# Reading a minibinder's interface with HPr

The target is an HPr family phosphocarrier protein from Paenibacillaceae. The site spans helices and neighboring loops, mixing hydrophobic, polar and charged side chains.

Target sequence: MRVEKDIIVLRPDGLHARPAAELVKQMKQYESNIHIIYKDTKIDGKSIIQLMKLSVKQGEMLKVEIEGDDADEVAAAIERFLSSE

Starting minibinder, 94 residues: SDPLAGLPESANGEVFRTLDRLVRYLDRLVAAARAGDRARFEAVARRLLADALRSPLMVRLVRHIARNGPDTRHGRVANRFLAFADRDAGVRLQ

The two are predicted to dock like this:
């Protein structure tokens, strides 16, 4: 099962520091492979090191590529997290 | 110019735990800054400095936050902390 989705980051501080750590914590609970694409950089959504290096700001667009049996659940979780304020 | 350069993927667990500790300090610094409480800000900053002197990884993380999100609440207080360490405590972390 494969899901691709474009998501706007609405969180006030983007994916900087605390939100990045929290997203990775959630993503590690799923079996699916998760890739995040930002400005032509593709990273492992379960790696805090790679995610921190993106430095994504509020209002910017991410693409997520999810592959696995729980891909729909992962997509919903990522969208809820990035759209929360 | 990349404070996180050279970190291996095997360090992800340590990075996660260290970031969690750092964010707790930064939250307190944000709260003190919002209250205009300079004494509280400096007390928390001294505690963060003591931890940072024992954790090269924490230094790398605070530098990353300061440089790559300067307009965020955490980025602003991270920059103030780095200036505090350099000027007021005589410790250069930058």
């Amino acid at each position: 099962m494969r899901v691709e989705k474009d998501i706007i980051v609405l969180r006030p501080d983007g994916l900087h520091a605390r939100p990045a750590a929290e997203l990775v914590k959630q993503m590690k609970q799923y079996e699916s492979n998760i890739h995040i694409i930002y400005k032509d950089t593709k990273i492992d959504g379960k790696s805090i090191i790679q995610l921190m290096k993106l430095s994504v700001k509020q209002g910017e667009m991410l693409k997520v590529e999810i592959e696995g049996d729980d891909a729909d659940e992962v997509a919903a979780a990522i969208e809820r997290f990035l759209s929360s304020e | 110019s990349d404070p996180l350069a050279g970190l291996p993927e095997s360090a992800n667990g340590e990075v996660f735990r260290t970031l969690d500790r750092l964010v707790r300090y930064l939250d307190r610094l944000v709260a003190a800054a919002r209250a205009g409480d300079r004494a509280r800000f400096e007390a928390v900053a001294r505690r963060l400095l003591a931890d940072a002197l024992r954790s090269p990884l924490m230094v790398r993380l605070v530098r990353h936050i300061a440089r790559n999100g300067p307009d965020t609440r955490h980025g602003r207080v991270a920059n103030r902390f780095l200036a505090f360490a350099d000027r007021d405590a005589g410790v250069r972390l930058q």

Every structure here is modeled, and every verdict on binding is a prediction drawn from that modeling, not a measurement.

Substitutions are always in the binder. Each variant is made from and compared with the working design, initially the starting sequence, and only a predicted gain is carried forward.

## Phe16 to His and Asp27 to Gln

Problem: What happens when helix 1 trades a hydrophobic ring and an acid for polar groups?

Solution: A large predicted loss follows. Phe16 rests against target Ala21, Lys25 and Ile48, while Asp27 forms a salt bridge with target Arg18. The variant cannot be placed reliably, and either substitution could be responsible.

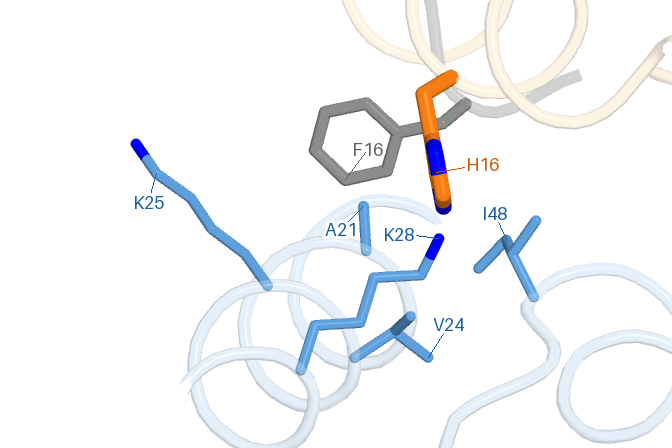
Phe16 to His is overlaid on the earlier pose, with the old side chain gray, the new one orange, and target residues including Ala21, Lys25 and Ile48 blue. In every panel, a dashed line is a polar contact in that particular model; some don't hold up in repeat predictions, and the text doesn't count them.

## Asn12 to Leu

Problem: Can leucine replace a similarly sized amide in helix 1?

Solution: It is predicted to diminish binding sharply. Asn12 hydrogen-bonds to target Ser47 and the backbone of target Ile48 and Ile49. Leucine cannot make these bonds, which may explain why no dependable complex emerges.

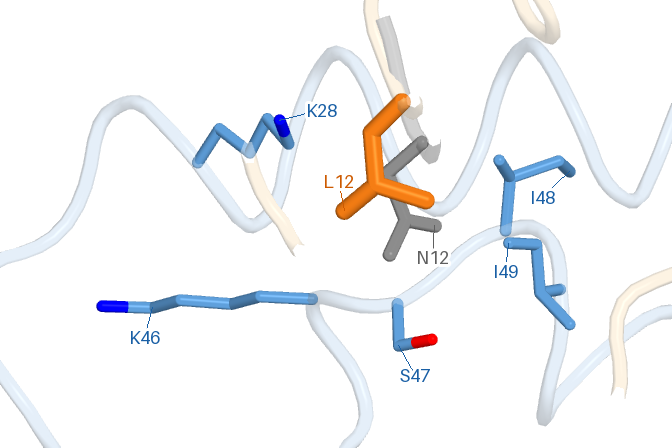
Asn12 to Leu appears on the earlier pose beside target Ser47, Ile48 and Ile49.

## Leu4 to Glu

Problem: How does an acid fare near a target lysine?

Solution: The predicted loss is large. Leu4, in a loop, lies against target Lys53, and with glutamate the binder's placement becomes uncertain. Nonpolar contact may matter more here than a possible charge pair.

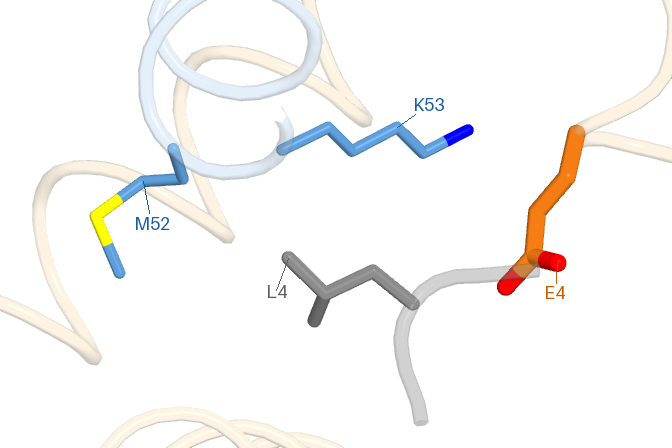
Leu4 to Glu is laid onto the earlier pose near target Met52 and Lys53.

## Glu9 to Lys

Problem: What does reversing this helix 1 charge do?

Solution: Predicted binding diminishes greatly. Glu9 hydrogen-bonds to target Ser47 and Gln50, whereas lysine only grazes the latter, probably because its charged tip cannot accept hydrogen bonds. Binder Thr72 also loses its packing against target His16.

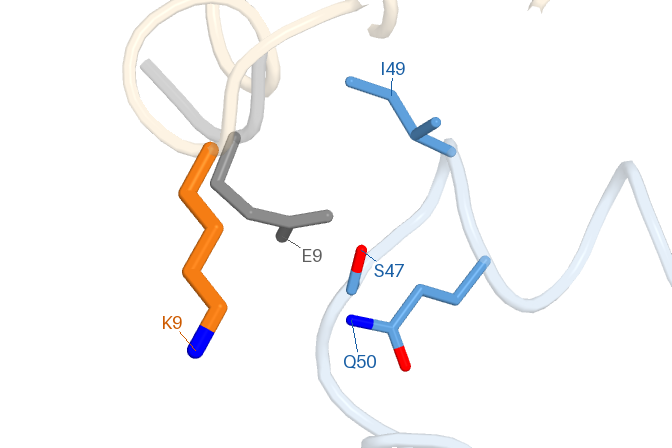
Glu9 to Lys is shown with target Ser47, Ile49 and Gln50.

## Glu9 to Asp and Leu19 to Arg

Problem: What if helix 1 takes a shorter acid and a new positive charge?

Solution: The pair brings a large predicted loss and no trustworthy pose. Aspartate may fall short of target Ser47 and Gln50, while arginine puts charge where Leu19 meets the target's hydrophobic Ile48 and Met52. Their effects cannot be separated.

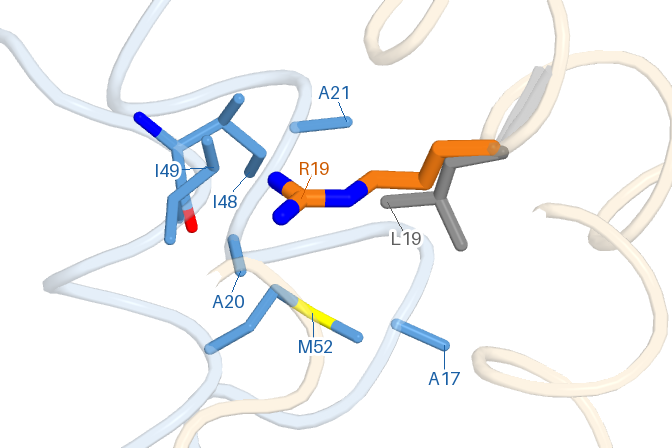
Leu19 to Arg is superimposed on the earlier pose by target Ile48 and Met52.

## Asn12 to Phe and Asn79 to Gln

Problem: How do a ring in helix 1 and a longer amide in helix 4 perform?

Solution: They are predicted to diminish binding severely, leaving the complex unresolved. Asn79 has no steady target contact, so suspicion falls on losing Asn12's hydrogen bonds, as with leucine.

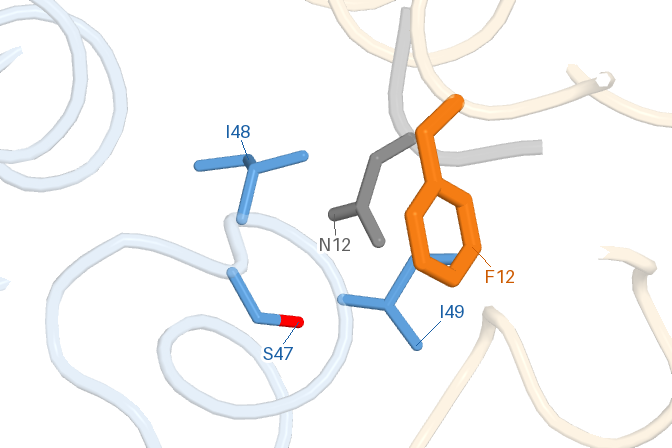
Asn12 to Phe sits on the earlier pose beside target Ser47, Ile48 and Ile49.

## Val15 to Ile and Ile65 to Arg

Problem: What comes of enlarging one hydrophobic contact and charging another?

Solution: A steep predicted loss results, with no reliable placement. Val15 in helix 1 touches target Ile48 and Ile49; Ile65 in helix 3 touches target His16, Ala17 and Met52. Arginine plausibly suits that largely nonpolar patch poorly, though it is not tested alone.

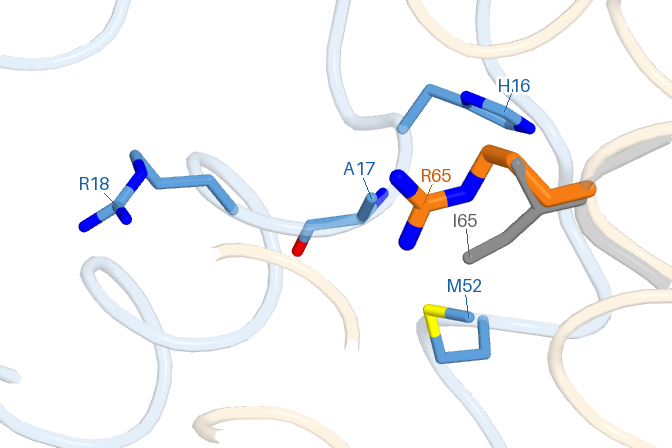
Ile65 to Arg is overlaid on the earlier pose among target His16, Ala17, Arg18 and Met52.

## Gly69 to Pro

Problem: What does stiffening a binder loop do?

Solution: It produces a large predicted loss. Proline settles against target His16, which glycine only brushes, and binder Asn68 gains a backbone hydrogen bond to that histidine. Binder Thr72 loses contact with target Asp13, but these changes do not explain so large a drop.

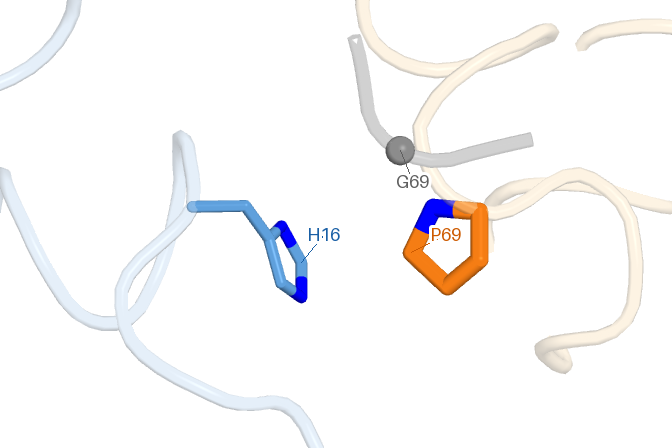
Gly69 to Pro is shown beside target His16.

## Leu7 to Phe and Ile65 to Asn

Problem: How do an aromatic loop residue and a polar helix 3 residue combine?

Solution: Binding is predicted to diminish greatly. Phe7 only skims target Ile49, which leucine covers, and Asn65 gives up isoleucine's contacts with target His16 and Met52. Binder Leu4 shifts from target Lys53 to Ile49 and Met52, and binder His64 releases that methionine, suggesting a broader rearrangement.

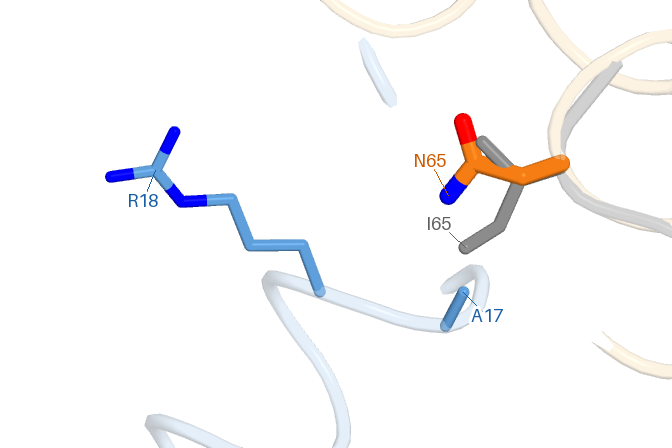
Ile65 to Asn appears near target Ala17 and Arg18, with the old binder laid onto the new pose.

## Glu9 to Asp and Ile65 to Tyr

Problem: What if the shorter acid accompanies a ring in helix 3?

Solution: The predicted loss is severe and the pose uncertain. Tyrosine may crowd the space isoleucine fills by target His16, Ala17 and Met52, or aspartate may miss Glu9's hydrogen bonds.

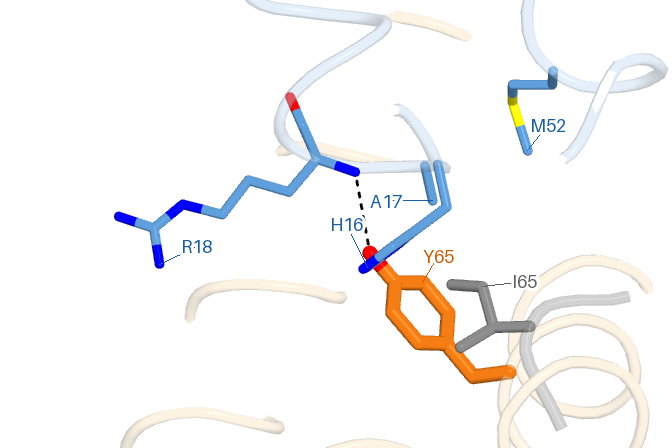
Ile65 to Tyr is shown with target His16, Ala17, Arg18 and Met52.

## Val23 to Leu and His64 to Asn

Problem: What follows from a longer side chain in helix 1 and a smaller one in helix 3?

Solution: The pair is predicted to boost binding and becomes the working design. Leu23 keeps valine's contact with target Arg18 and also reaches target Ala17. Asn64 retains the hydrogen bond to the backbone of target Met52 and adds one to target His16, which loses its bonds to binder Ile65 and Thr72. Binder Asn68 now engages target His16 and Ser55. Either substitution, or both, may supply the gain.

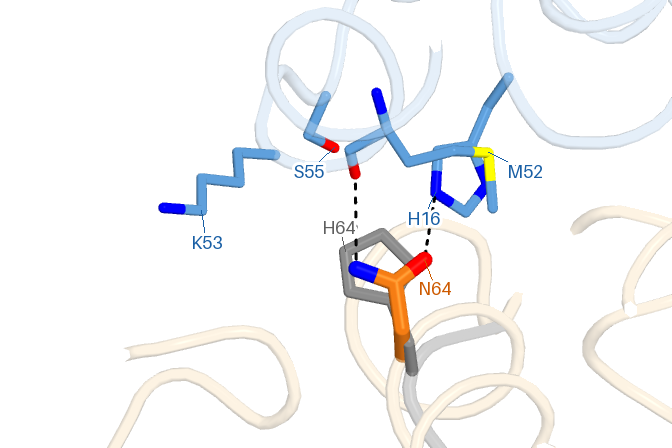
His64 to Asn is shown among target His16, Met52, Lys53 and Ser55.

## Asn64 to Phe

Problem: Can hydrophobic bulk stand in for the new amide?

Solution: The variant shows a predicted loss. Phenylalanine leans on target Met52 but cannot hydrogen-bond to its backbone or to target His16. The added packing apparently does not repay those bonds.

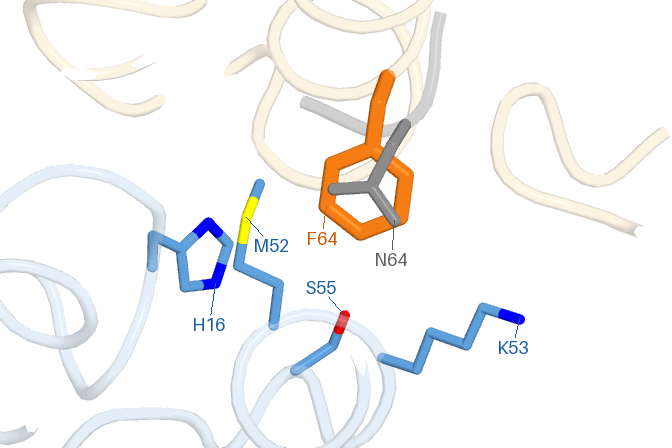
Asn64 to Phe appears beside target His16 and Met52.

## Val15 to Ile and Leu23 to Glu

Problem: How does helix 1 respond to extra bulk and an acid near target Arg18?

Solution: A large loss is predicted. Ile15 keeps valine's contacts, while Glu23 loses target Ala17 and touches target Arg18 without a salt bridge. Binder Asn12 also loses its bond to target Ser47. The local changes point tentatively to glutamate.

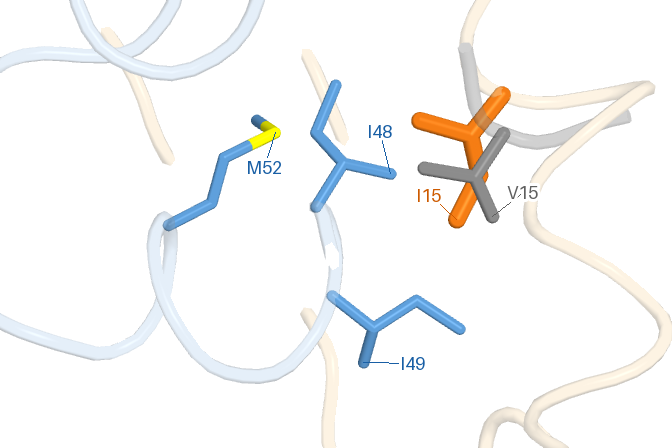
Val15 to Ile is shown with target Ile48, Ile49 and Met52.

## Asn12 to Thr and Leu19 to Phe

Problem: What if one helix 1 residue stays polar and another hydrophobic, but both change shape?

Solution: Predicted binding diminishes sharply, and no convincing complex forms. Threonine may not reproduce Asn12's bonds to the target backbone, and phenylalanine may fit poorly against target Ile48 and Met52.

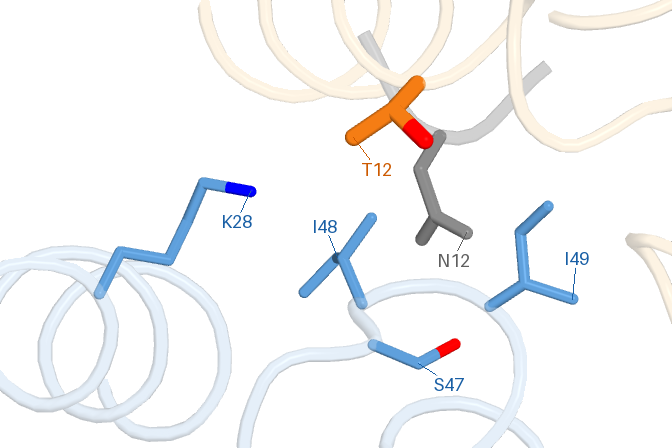
Asn12 to Thr is laid onto the earlier pose by target Ser47, Ile48 and Ile49.

## Leu23 to Trp and Asn68 to Leu

Problem: What does more hydrophobic surface on helices 1 and 3 bring?

Solution: It brings a large predicted loss and an unsettled pose. Tryptophan may be too bulky beside target Ala17 and Arg18, while leucine may suit the target's polar His16 and Ser55 less well than Asn68 does.

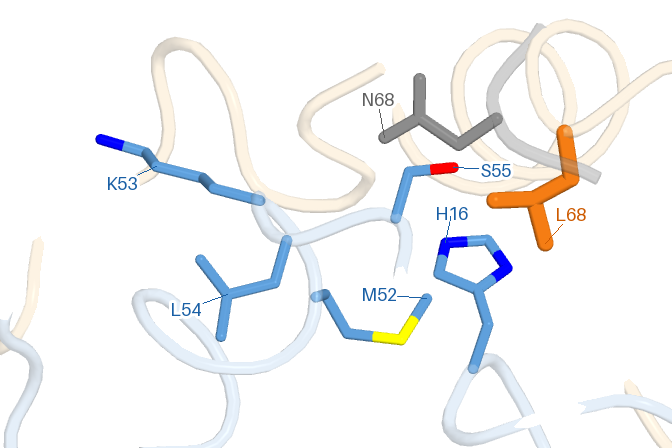
Asn68 to Leu is overlaid on the earlier pose near target His16 and Ser55.

## Leu4 to Pro and Arg24 to Phe

Problem: How do a loop proline and a helix 1 ring fare together?

Solution: They are predicted to diminish binding greatly, with no clear placement. In the working design, Leu4 contacts target Met52 and Lys53, while Arg24 scarcely reaches target Arg18. Proline could distort the loop, but phenylalanine may contribute too.

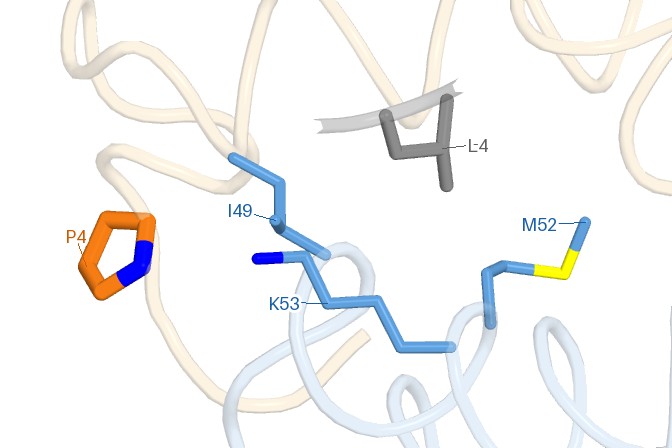
Leu4 to Pro appears on the earlier pose with target Ile49, Met52 and Lys53.

## Leu23 to Glu

Problem: What does this acid do on its own?

Solution: Alone it causes a large predicted loss, and the pose is unreliable. Leucine's contacts with target Ala17 and Arg18 suggest that this position needs nonpolar packing despite the nearby positive charge.

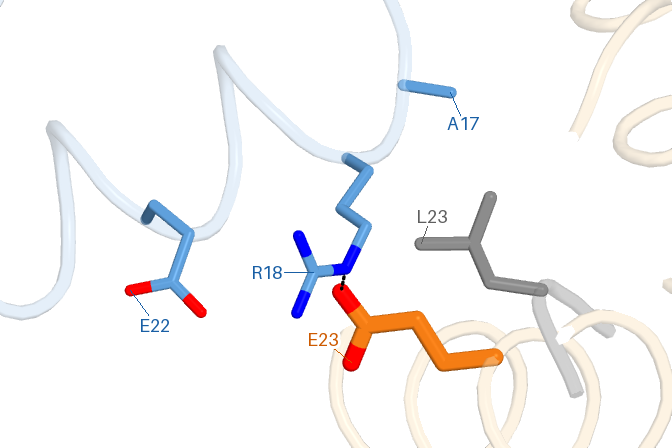
Leu23 to Glu is shown with target Ala17, Arg18 and Glu22.

## Phe16 to Leu

Problem: What if this helix 1 ring gives way to a smaller hydrophobic side chain?

Solution: The result is a predicted gain, and the variant becomes the working design. Leucine keeps the ring's contacts with target Ala21 and Ile48 and adds target Lys25, which also forms a salt bridge with binder Asp20. The smaller side chain may let the helix sit more snugly.

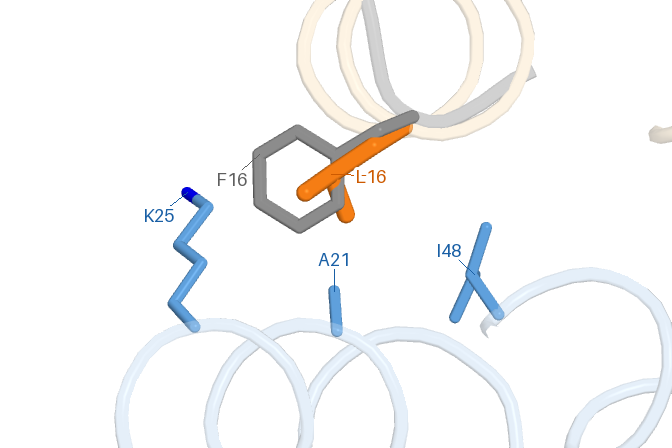
Phe16 to Leu is shown among target Ala21, Lys25 and Ile48.

## What this target wants from a binder

The best design carries Phe16 to Leu, Val23 to Leu and His64 to Asn. It shows a large predicted gain over the start, with a confidently modeled interface.

Final sequence: SDPLAGLPESANGEVLRTLDRLLRYLDRLVAAARAGDRARFEAVARRLLADALRSPLMVRLVRNIARNGPDTRHGRVANRFLAFADRDAGVRLQ

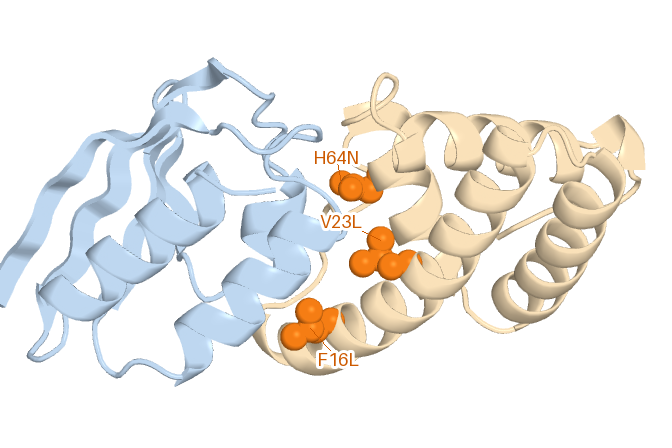
The final complex shows the target in pale blue and the binder in pale orange, with side chains that differ from the start as orange spheres.

The predictions favor moderately sized aliphatic side chains at the center of the interface. Binder Leu4, Leu7, Val15, Leu16 and Leu19 together cover target Ile48, Ile49 and Met52, while binder Leu23 and Ile65 meet at target Ala17.

They also favor precisely placed polar groups: Asn12 for the backbone of target Ile48 and Ile49, Glu9 for target Ser47 and Gln50, and Asn64 for target His16 and the backbone of target Met52. Modeled salt bridges join binder Asp2, Asp20, Asp27 and Arg73 to target Lys53, Lys25, Arg18 and Asp13, respectively, though none is tested alone.

Single substitutions argue against glutamate at binder positions 4 and 23, lysine at 9, hydrophobic replacements at 12 and 64, and proline at 69. Paired substitutions caution, less firmly, against charge or aromatic bulk at 19 and 65. A nearby opposite charge is not reason enough, in these predictions, to give up a well-fitted hydrophobic contact.